Editing a nanobody against a bacterial recombinase

The target was a recombinase family protein from Bacilli, possibly a single domain of it: MKIGYARVSTGLQNLDLQEDSLKSEGCQKIFTDKISGAKSKRPGLKNAIDFAREGGTIVVWQLDRLGRNMQDLITIVNLLNDRGISFYSIQENITMDKSSSTGQLMFHLFAAFAE

The starting nanobody, numbered sequentially along its chain, was: QVQLVESGGGLVQAGGSLRLSCAASGRTLSDYAVGWFRQAQGKEREFVATIYWSYDITYYTNSVKGRFTISRDDATNTVYLQMNSLKPEDTAIYYCAAVPGSRLVSGRRRGNYDYWGQGTQVTVSS

Here is the predicted structure of the unmutated complex.
Amino acid sequence: MKIGYARVSTGLQNLDLQEDSLKSEGCQKIFTDKISGAKSKRPGLKNAIDFAREGGTIVVWQLDRLGRNMQDLITIVNLLNDRGISFYSIQENITMDKSSSTGQLMFHLFAAFAE
Amino acid sequence: QVQLVESGGGLVQAGGSLRLSCAASGRTLSDYAVGWFRQAQGKEREFVATIYWSYDITYYTNSVKGRFTISRDDATNTVYLQMNSLKPEDTAIYYCAAVPGSRLVSGRRRGNYDYWGQGTQVTVSS
Repeated sequence: MKIGYARVSTGLQNLDLQEDSLKSEGCQKIFTDKISGAKSKRPGLKNAIDFAREGGTIVVWQLDRLGRNMQDLITIVNLLNDRGISFYSIQENITMDKSSSTGQLMFHLFAAFAE
Repeated sequence: QVQLVESGGGLVQAGGSLRLSCAASGRTLSDYAVGWFRQAQGKEREFVATIYWSYDITYYTNSVKGRFTISRDDATNTVYLQMNSLKPEDTAIYYCAAVPGSRLVSGRRRGNYDYWGQGTQVTVSS
């Protein structure tokens, strides 16, 4: 089951773009956070993860919608692993599931952020 | 350097409730994952629950799902374990543990946590 997650600070057009991409990827439901800043809470992300259940997949348009920086992304990957939830980022074409090694995933994340 | 102090343990009848506290000092835990573990006499320390602080994402061992709730309070830098519908099998020393969330490969494994409290005894009588 694919559950979409979108994050914007403002701007209807940016949210519409993310939602369209998530729908095209087959997401059944989309959760949203309209916040910015490193310390802002993310109730949309929490709701998406709670809705997904074990075996589900969180889909984001781009990695920076999931995490604000590398440390944040790694933490989110760890909590998804603990819940047995996979993720997929459309733009970077990066997947994490039960078969992914931590080292392999970290290499892909480092490559994505080296740009 | 993080220091953790558990409190709130005690004796309770089966079916009762207790709330454990894990107060942290030295650093705020906002970037940490915090876990509760328990150790019954003669057994290995086992996983109970974990919270990823910033995200308020939790998960539990199967035997406590629906009965225990882990939560946190930013203002007091404290993690709680609300234990409801307690059973004699829940009798154990309960420990809280912490590690930066980015370094936690699996919250279920006690070896993945850097900091530990001294423990608090919970005894559930029939």

Every structure and binding outcome here is a prediction drawn from a modeled interface, not a measurement.

The first mutant combined T58I in the nanobody's CDR2 with S106G in CDR3. T58 had made a backbone hydrogen bond to the target's R83, while S106 only grazed the target's D82. The calculation strongly disfavored the pair. No reliable bound arrangement emerged, so there were no new contacts to inspect. A greasier residue at 58 or a floppier CDR3 might have been responsible, but the two could not be separated.

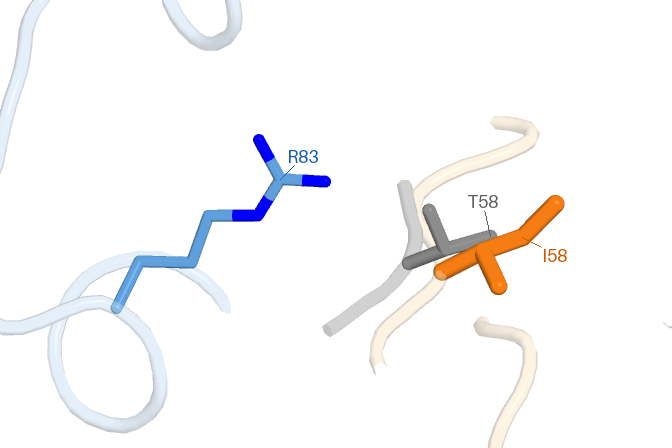
The T58I edit near the target's R83, with the old side chain in gray, the new one in orange and target residues in blue. In every panel, a dashed line is a polar contact in that particular model; the description keeps to bonds found in a majority of the models.

Next came Y55D, in CDR2. The tyrosine had rested against L45, T75, I76 and L79 of the target and hydrogen-bonded to its D72. This was a large predicted loss, and the model could not place the nanobody with confidence. Aspartate probably failed on two grounds: it was too small to cover that hydrophobic patch, and it brought a negative charge near D72.

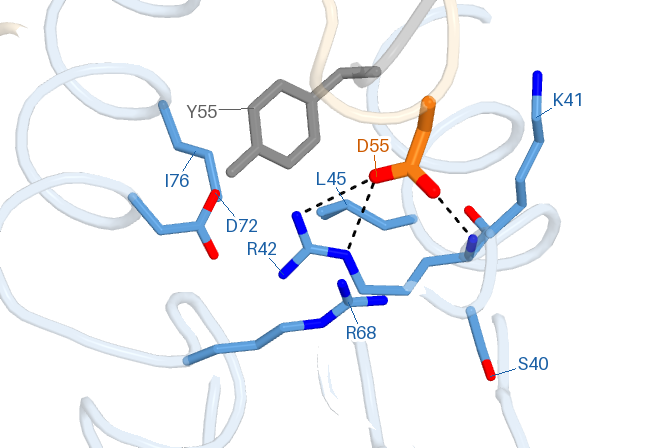
The Y55D edit, with target residues including L45, D72 and I76.

G101R put an arginine into CDR3, where the glycine's backbone had hydrogen-bonded to the target's N78. It was predicted to weaken binding sharply. Again there was no trustworthy complex. Glycine lets a chain bend tightly and approach a surface closely, and a long side chain may have prevented either.

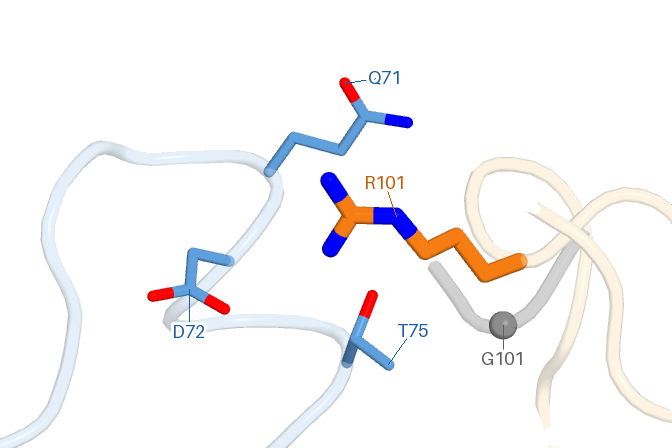
The G101R edit beside the target's Q71, D72 and T75.

With the starting design still the current lead, I57V shortened a CDR2 side chain by one carbon. The isoleucine had touched the target's K46, I49, L79 and R83. The calculation favored this mutant, and it became the current lead. Valine gave up K46 but kept I49, L79 and R83. A lost contact hardly explains a gain, though the smaller branched side chain may have fitted the same hydrophobic spot with less crowding.

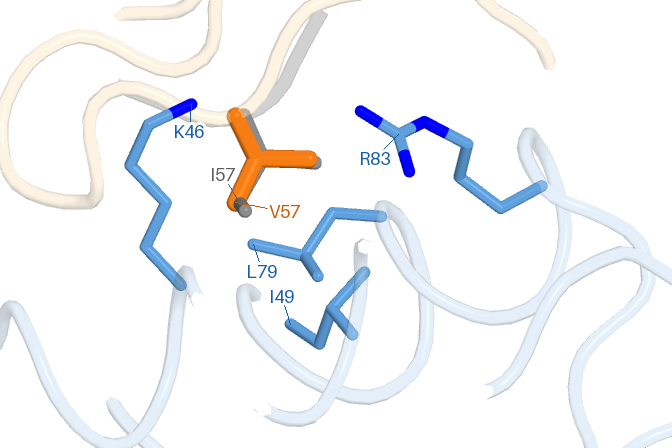
The I57V edit among the target's K46, I49, L79 and R83.

G107P replaced a CDR3 glycine whose backbone had hydrogen-bonded to the target's D82. Binding was predicted to diminish. Proline leaned against D82 without forming that bond, as expected of a residue with no backbone NH to donate. The nanobody's Y59 gained contacts with the target's L79 and R83, but its Y52 drew away from N78 and D82, suggesting that the disturbance spread into CDR2.

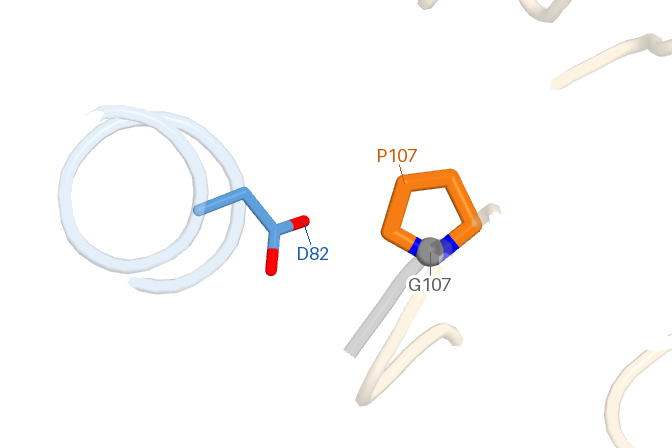
The G107P edit next to the target's D82.

In CDR1, S30W replaced a serine that had hydrogen-bonded to the target's K39 in the current lead. The result was a predicted gain, and the tryptophan was carried forward alongside V57. Its ring lay along K39, S40 and K41, in a target loop. Lysines are charged only at their tips, and their hydrocarbon stems make good partners for a flat aromatic ring. That broader contact was probably worth more than a small, exposed hydrogen bond.

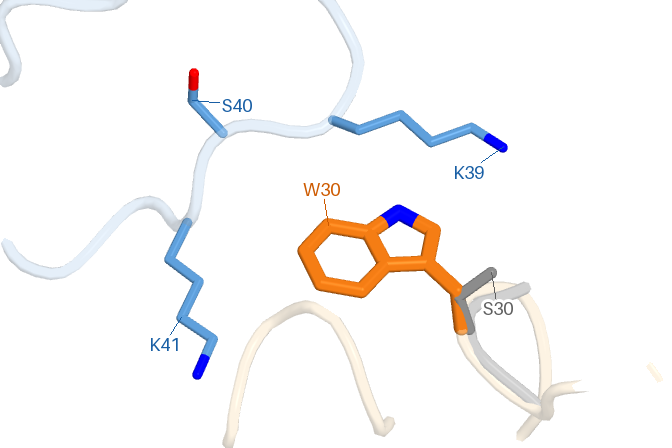
The S30W edit beside the target's K39, S40 and K41.

The following mutant carried Y55R. In the current lead, the tyrosine sat against the target's R42, L45, T75, I76 and L79. The edit was heavily disfavored by the calculation and left no dependable docked structure. Arginine might have paired with the target's D72, but it would also have put a charge among hydrophobic residues and close to R42. With both charges faring badly here, the site appeared to prefer a large, neutral ring.

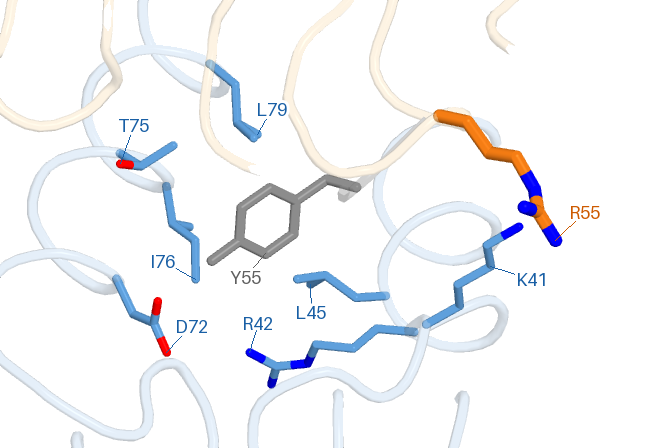
The Y55R edit laid onto the earlier design's pose, with target residues including R42, L45, D72, I76 and L79.

D56K and L104K introduced lysines into CDR2 and CDR3 together. D56 had touched the target's K46 and made a backbone hydrogen bond to it, and the backbone of L104 had bonded to the target's N78. A steep predicted loss followed, with no convincing placement of the nanobody. Repulsion between the new K56 and the target's K46 was one plausible cause, although neither edit was tested alone.

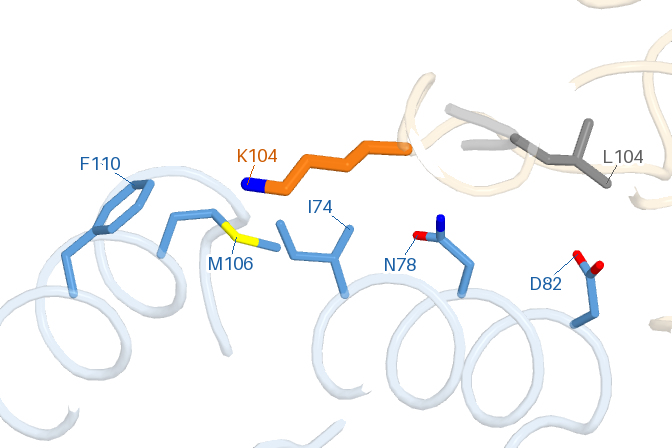
The L104K edit laid onto the earlier design's pose, with target residues including I74, N78 and D82.

G101L offered a hydrophobic side chain in place of the glycine whose backbone bonded to the target's N78. It was predicted to weaken binding. Leucine touched the target's T75, and the backbone bond moved to Q71. The nanobody's R109 picked up a salt bridge with D82, but in CDR2, Y52 lost its bond to the backbone of N78, Y55 left L45 and V57 left R83. Making room for a side chain seemed to have shifted the nanobody on its site.

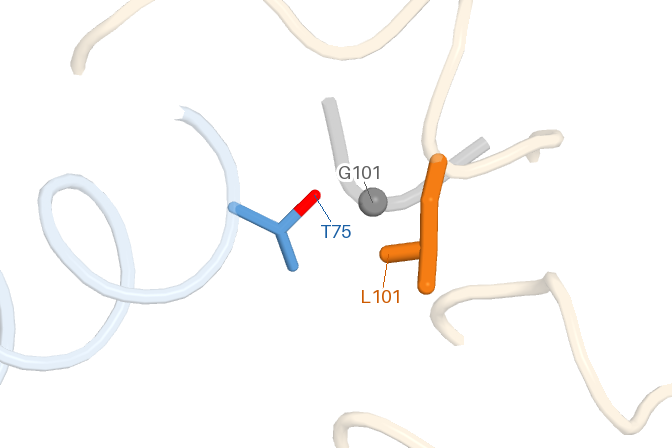
The G101L edit against the target's T75.

Y52W enlarged a CDR2 aromatic residue. The tyrosine had contacted the target's T75, N78, L79 and D82, with hydrogen bonds to D82 and the backbone of N78. The calculation disfavored the swap. Tryptophan covered the same residues but made neither bond. The nanobody's S106 gained a bond to D82, while Y59, G101 and S102 each lost a hold on the target. The tyrosine hydroxyl was probably doing a job that extra ring area could not replace.

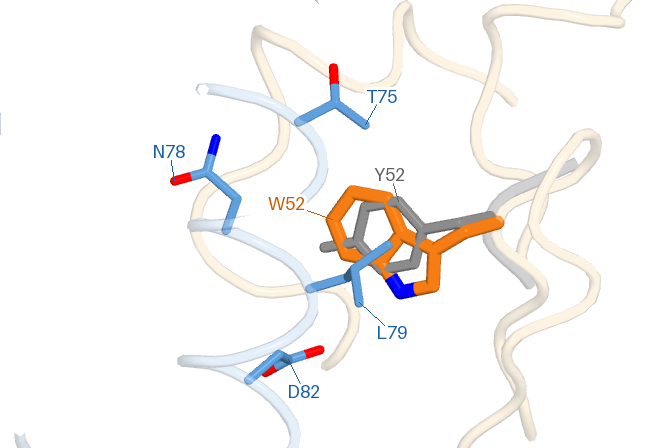
The Y52W edit with the target's T75, N78, L79 and D82.

Two neighboring CDR3 edits, L104V and V105I, came next. L104 had made its backbone bond to the target's N78, and V105 had only brushed N78 and D82. Together they were predicted to boost binding, and both joined the current lead. V104 rested against N78 in place of the hydrogen bond, while I105 stayed marginal. The notable changes were nearby: the nanobody's S102 reached the target's Q71, S106 hydrogen-bonded to D82, and R108 formed a salt bridge with D82. The loop had apparently settled into a better position, though neither edit could be credited alone.

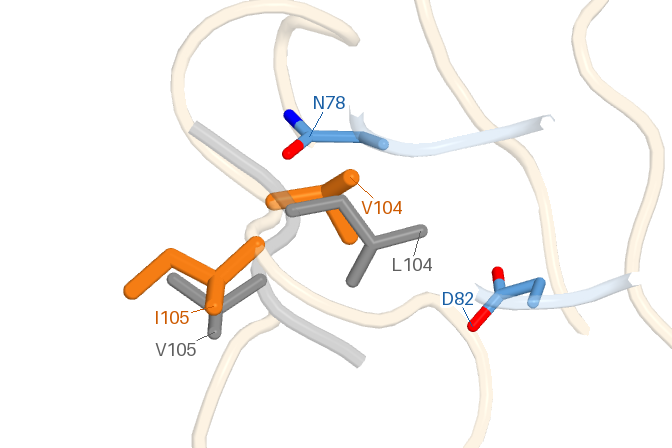
The L104V and V105I edits near the target's N78 and D82.

D31N in CDR1 was then paired with G101N. D31 had been in faint contact with the target's Q71, and G101 still had its backbone bond to N78. This mutant was a predicted loss. N31 made no lasting contact, while N101 behaved much as leucine had, touching T75 and bonding through its backbone to Q71. V104 gained a backbone bond to N78, but Y52 again lost its bond there and Y55 again left L45. The resemblance pointed to position 101, without clearing D31N.

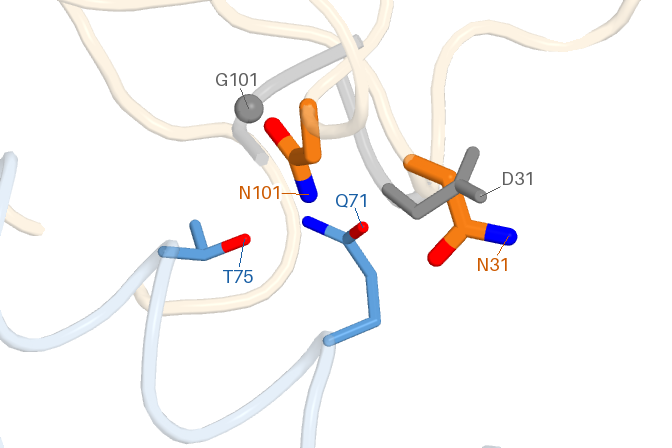
The G101N and D31N edits with the target's Q71 and T75.

Another mutant joined S102R with I105S, both in CDR3. S102 had touched the target's Q71 and I74 and made a backbone bond to T75, whereas I105 only skimmed N78. The pair was predicted to diminish binding greatly. Yet R102 kept the serine's contacts, and S105 remained at the fringe, near the target's N78, N81 and D82. Elsewhere, Y59 came away from D82 and R83, and Y52 and V104 rearranged their contacts with N78 and D82. These shifts did not readily explain so large a drop.

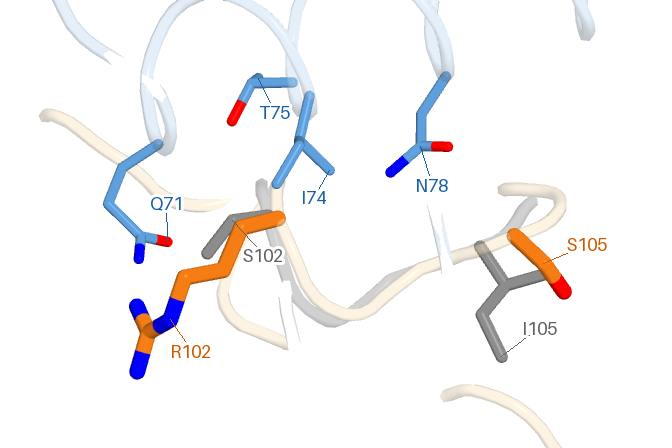
The S102R and I105S edits with the target's Q71, I74, T75 and N78.

R108T removed the CDR3 arginine that formed a salt bridge with the target's D82. Predicted binding was essentially unchanged, and the current lead was kept. Threonine scarcely reached D82, while Y52 gained contact with that residue and lost its bond to the backbone of N78. The salt bridge therefore looked dispensable, perhaps because charge pairs near a protein's surface compete with water.

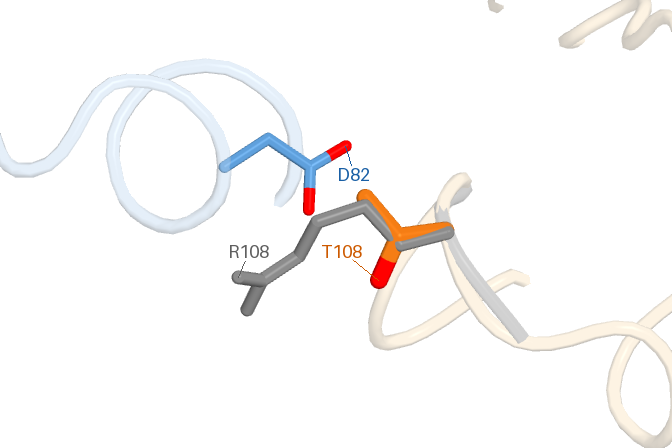
The R108T edit near the target's D82.

V57Y and T58I changed adjacent CDR2 positions. V57 had nestled against the target's I49, L79 and R83, and T58 had made its backbone bond to R83. The calculation came down strongly against this mutant. Y57 kept the valine's partners and added a hydrogen bond to R83, but I58 lost steady contact. Farther off, W30 left K41, Y55 left L45, and Y52 lost its bond to N78. The bulky ring may have propped the surfaces apart, but T58I, now part of two heavily disfavored mutants, was also a suspect.

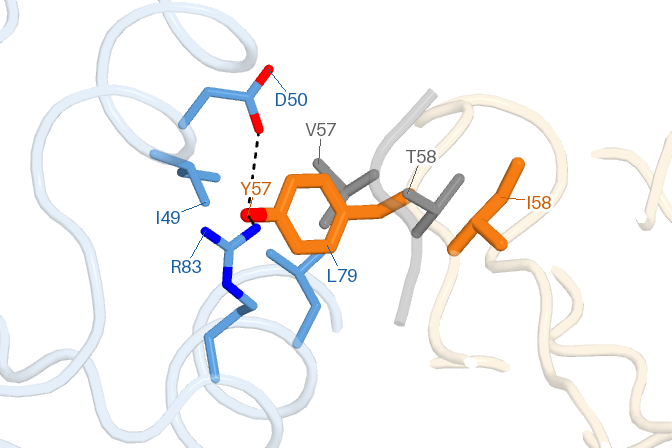
The V57Y and T58I edits with the target's I49, D50, L79 and R83.

G107Y placed an aromatic ring at the glycine whose backbone bonded to the target's D82. The predicted loss was large. Tyrosine lay against D82 with the backbone bond gone. Y59 gained a bond to the backbone of L79, but Y52 parted from N78 and V57 from I49. Since proline had caused similar changes, this position probably needed glycine's small size or flexibility to bring its backbone up to D82.

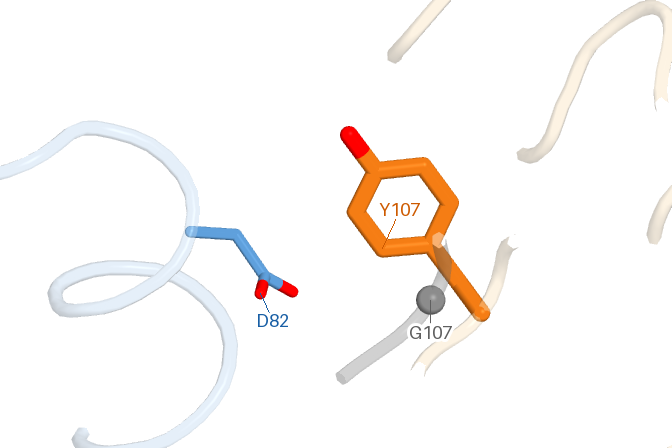
The G107Y edit next to the target's D82.

R108P exchanged the arginine, with its salt bridge to the target's D82, for proline. This edit was predicted to weaken binding. Proline touched D82, but the neighboring S106 and G107 both lost their hydrogen bonds to it, and V57 slipped off R83. Threonine had shown that the charge could be spared, so the likelier problem was proline's rigid backbone distorting the loop.

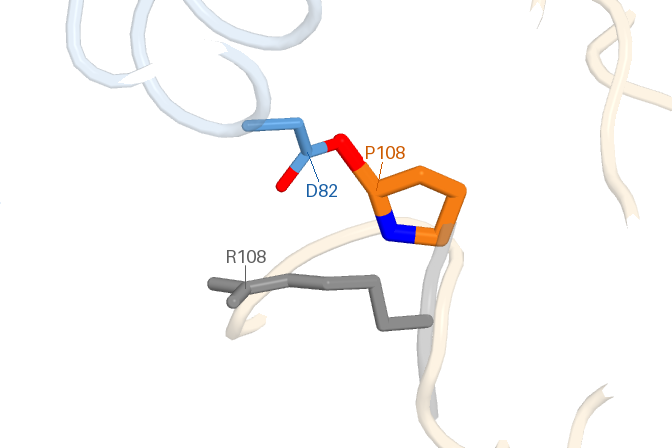
The R108P edit beside the target's D82.

D31A was combined with V57H. D31 had only glanced the target's Q71, while V57 sat against I49, L79 and R83. The calculation disfavored this mutant by a wide margin. A31 had no persistent partner, and H57 touched the same residues as valine. However, W30 lost K41, D56 no longer rested against K46, and Y52 lost its bond to N78. A larger, more polar ring at 57 may have unseated the interface, although D31A could have contributed.

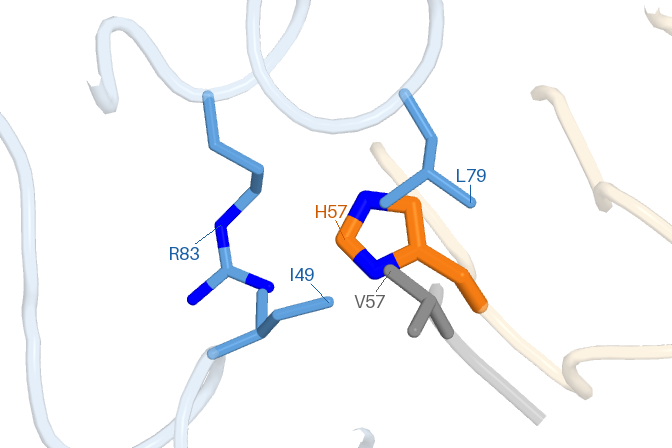
The V57H edit among the target's I49, L79 and R83.

The best design overall carried S30W, I57V, L104V and V105I. It had a confidently modeled interface and was predicted to bind far better than the starting nanobody.

Its sequence was: QVQLVESGGGLVQAGGSLRLSCAASGRTLWDYAVGWFRQAQGKEREFVATIYWSYDVTYYTNSVKGRFTISRDDATNTVYLQMNSLKPEDTAIYYCAAVPGSRVISGRRRGNYDYWGQGTQVTVSS

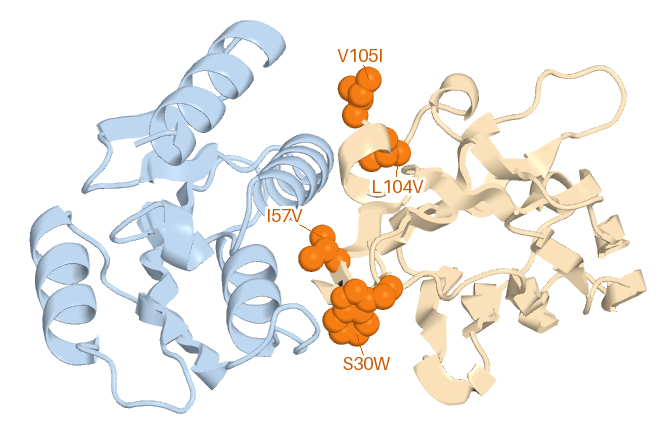
The whole final complex, with the target in pale blue, the nanobody in pale orange and the side chains that differ from the start as orange spheres.

Taken together, the predictions favored a binder whose CDR2 covered the target's helical patch of L45, I49, T75, I76 and L79. That meant tyrosine at 55, where either charge was costly, and tyrosine at 52, where the hydroxyl could hydrogen-bond. Position 57 did best with a small, branched hydrophobic residue, and rings there were disfavored in the paired edits tried. D56 and T58, with backbone bonds to the target's K46 and R83, looked safest left alone, though neither was changed singly. In CDR1, tryptophan at 30 suited the target's K39 to K41 loop.

In CDR3, the predictions favored a loop that could lie close along the target's N78 and D82. Glycine was preferred at 101 and 107 over every replacement tried, and V104 with I105 was favored as a pair. Position 108 accepted arginine or threonine. The things to avoid were charges in the hydrophobic patch, side chains on those glycines, and proline in the stretch facing D82.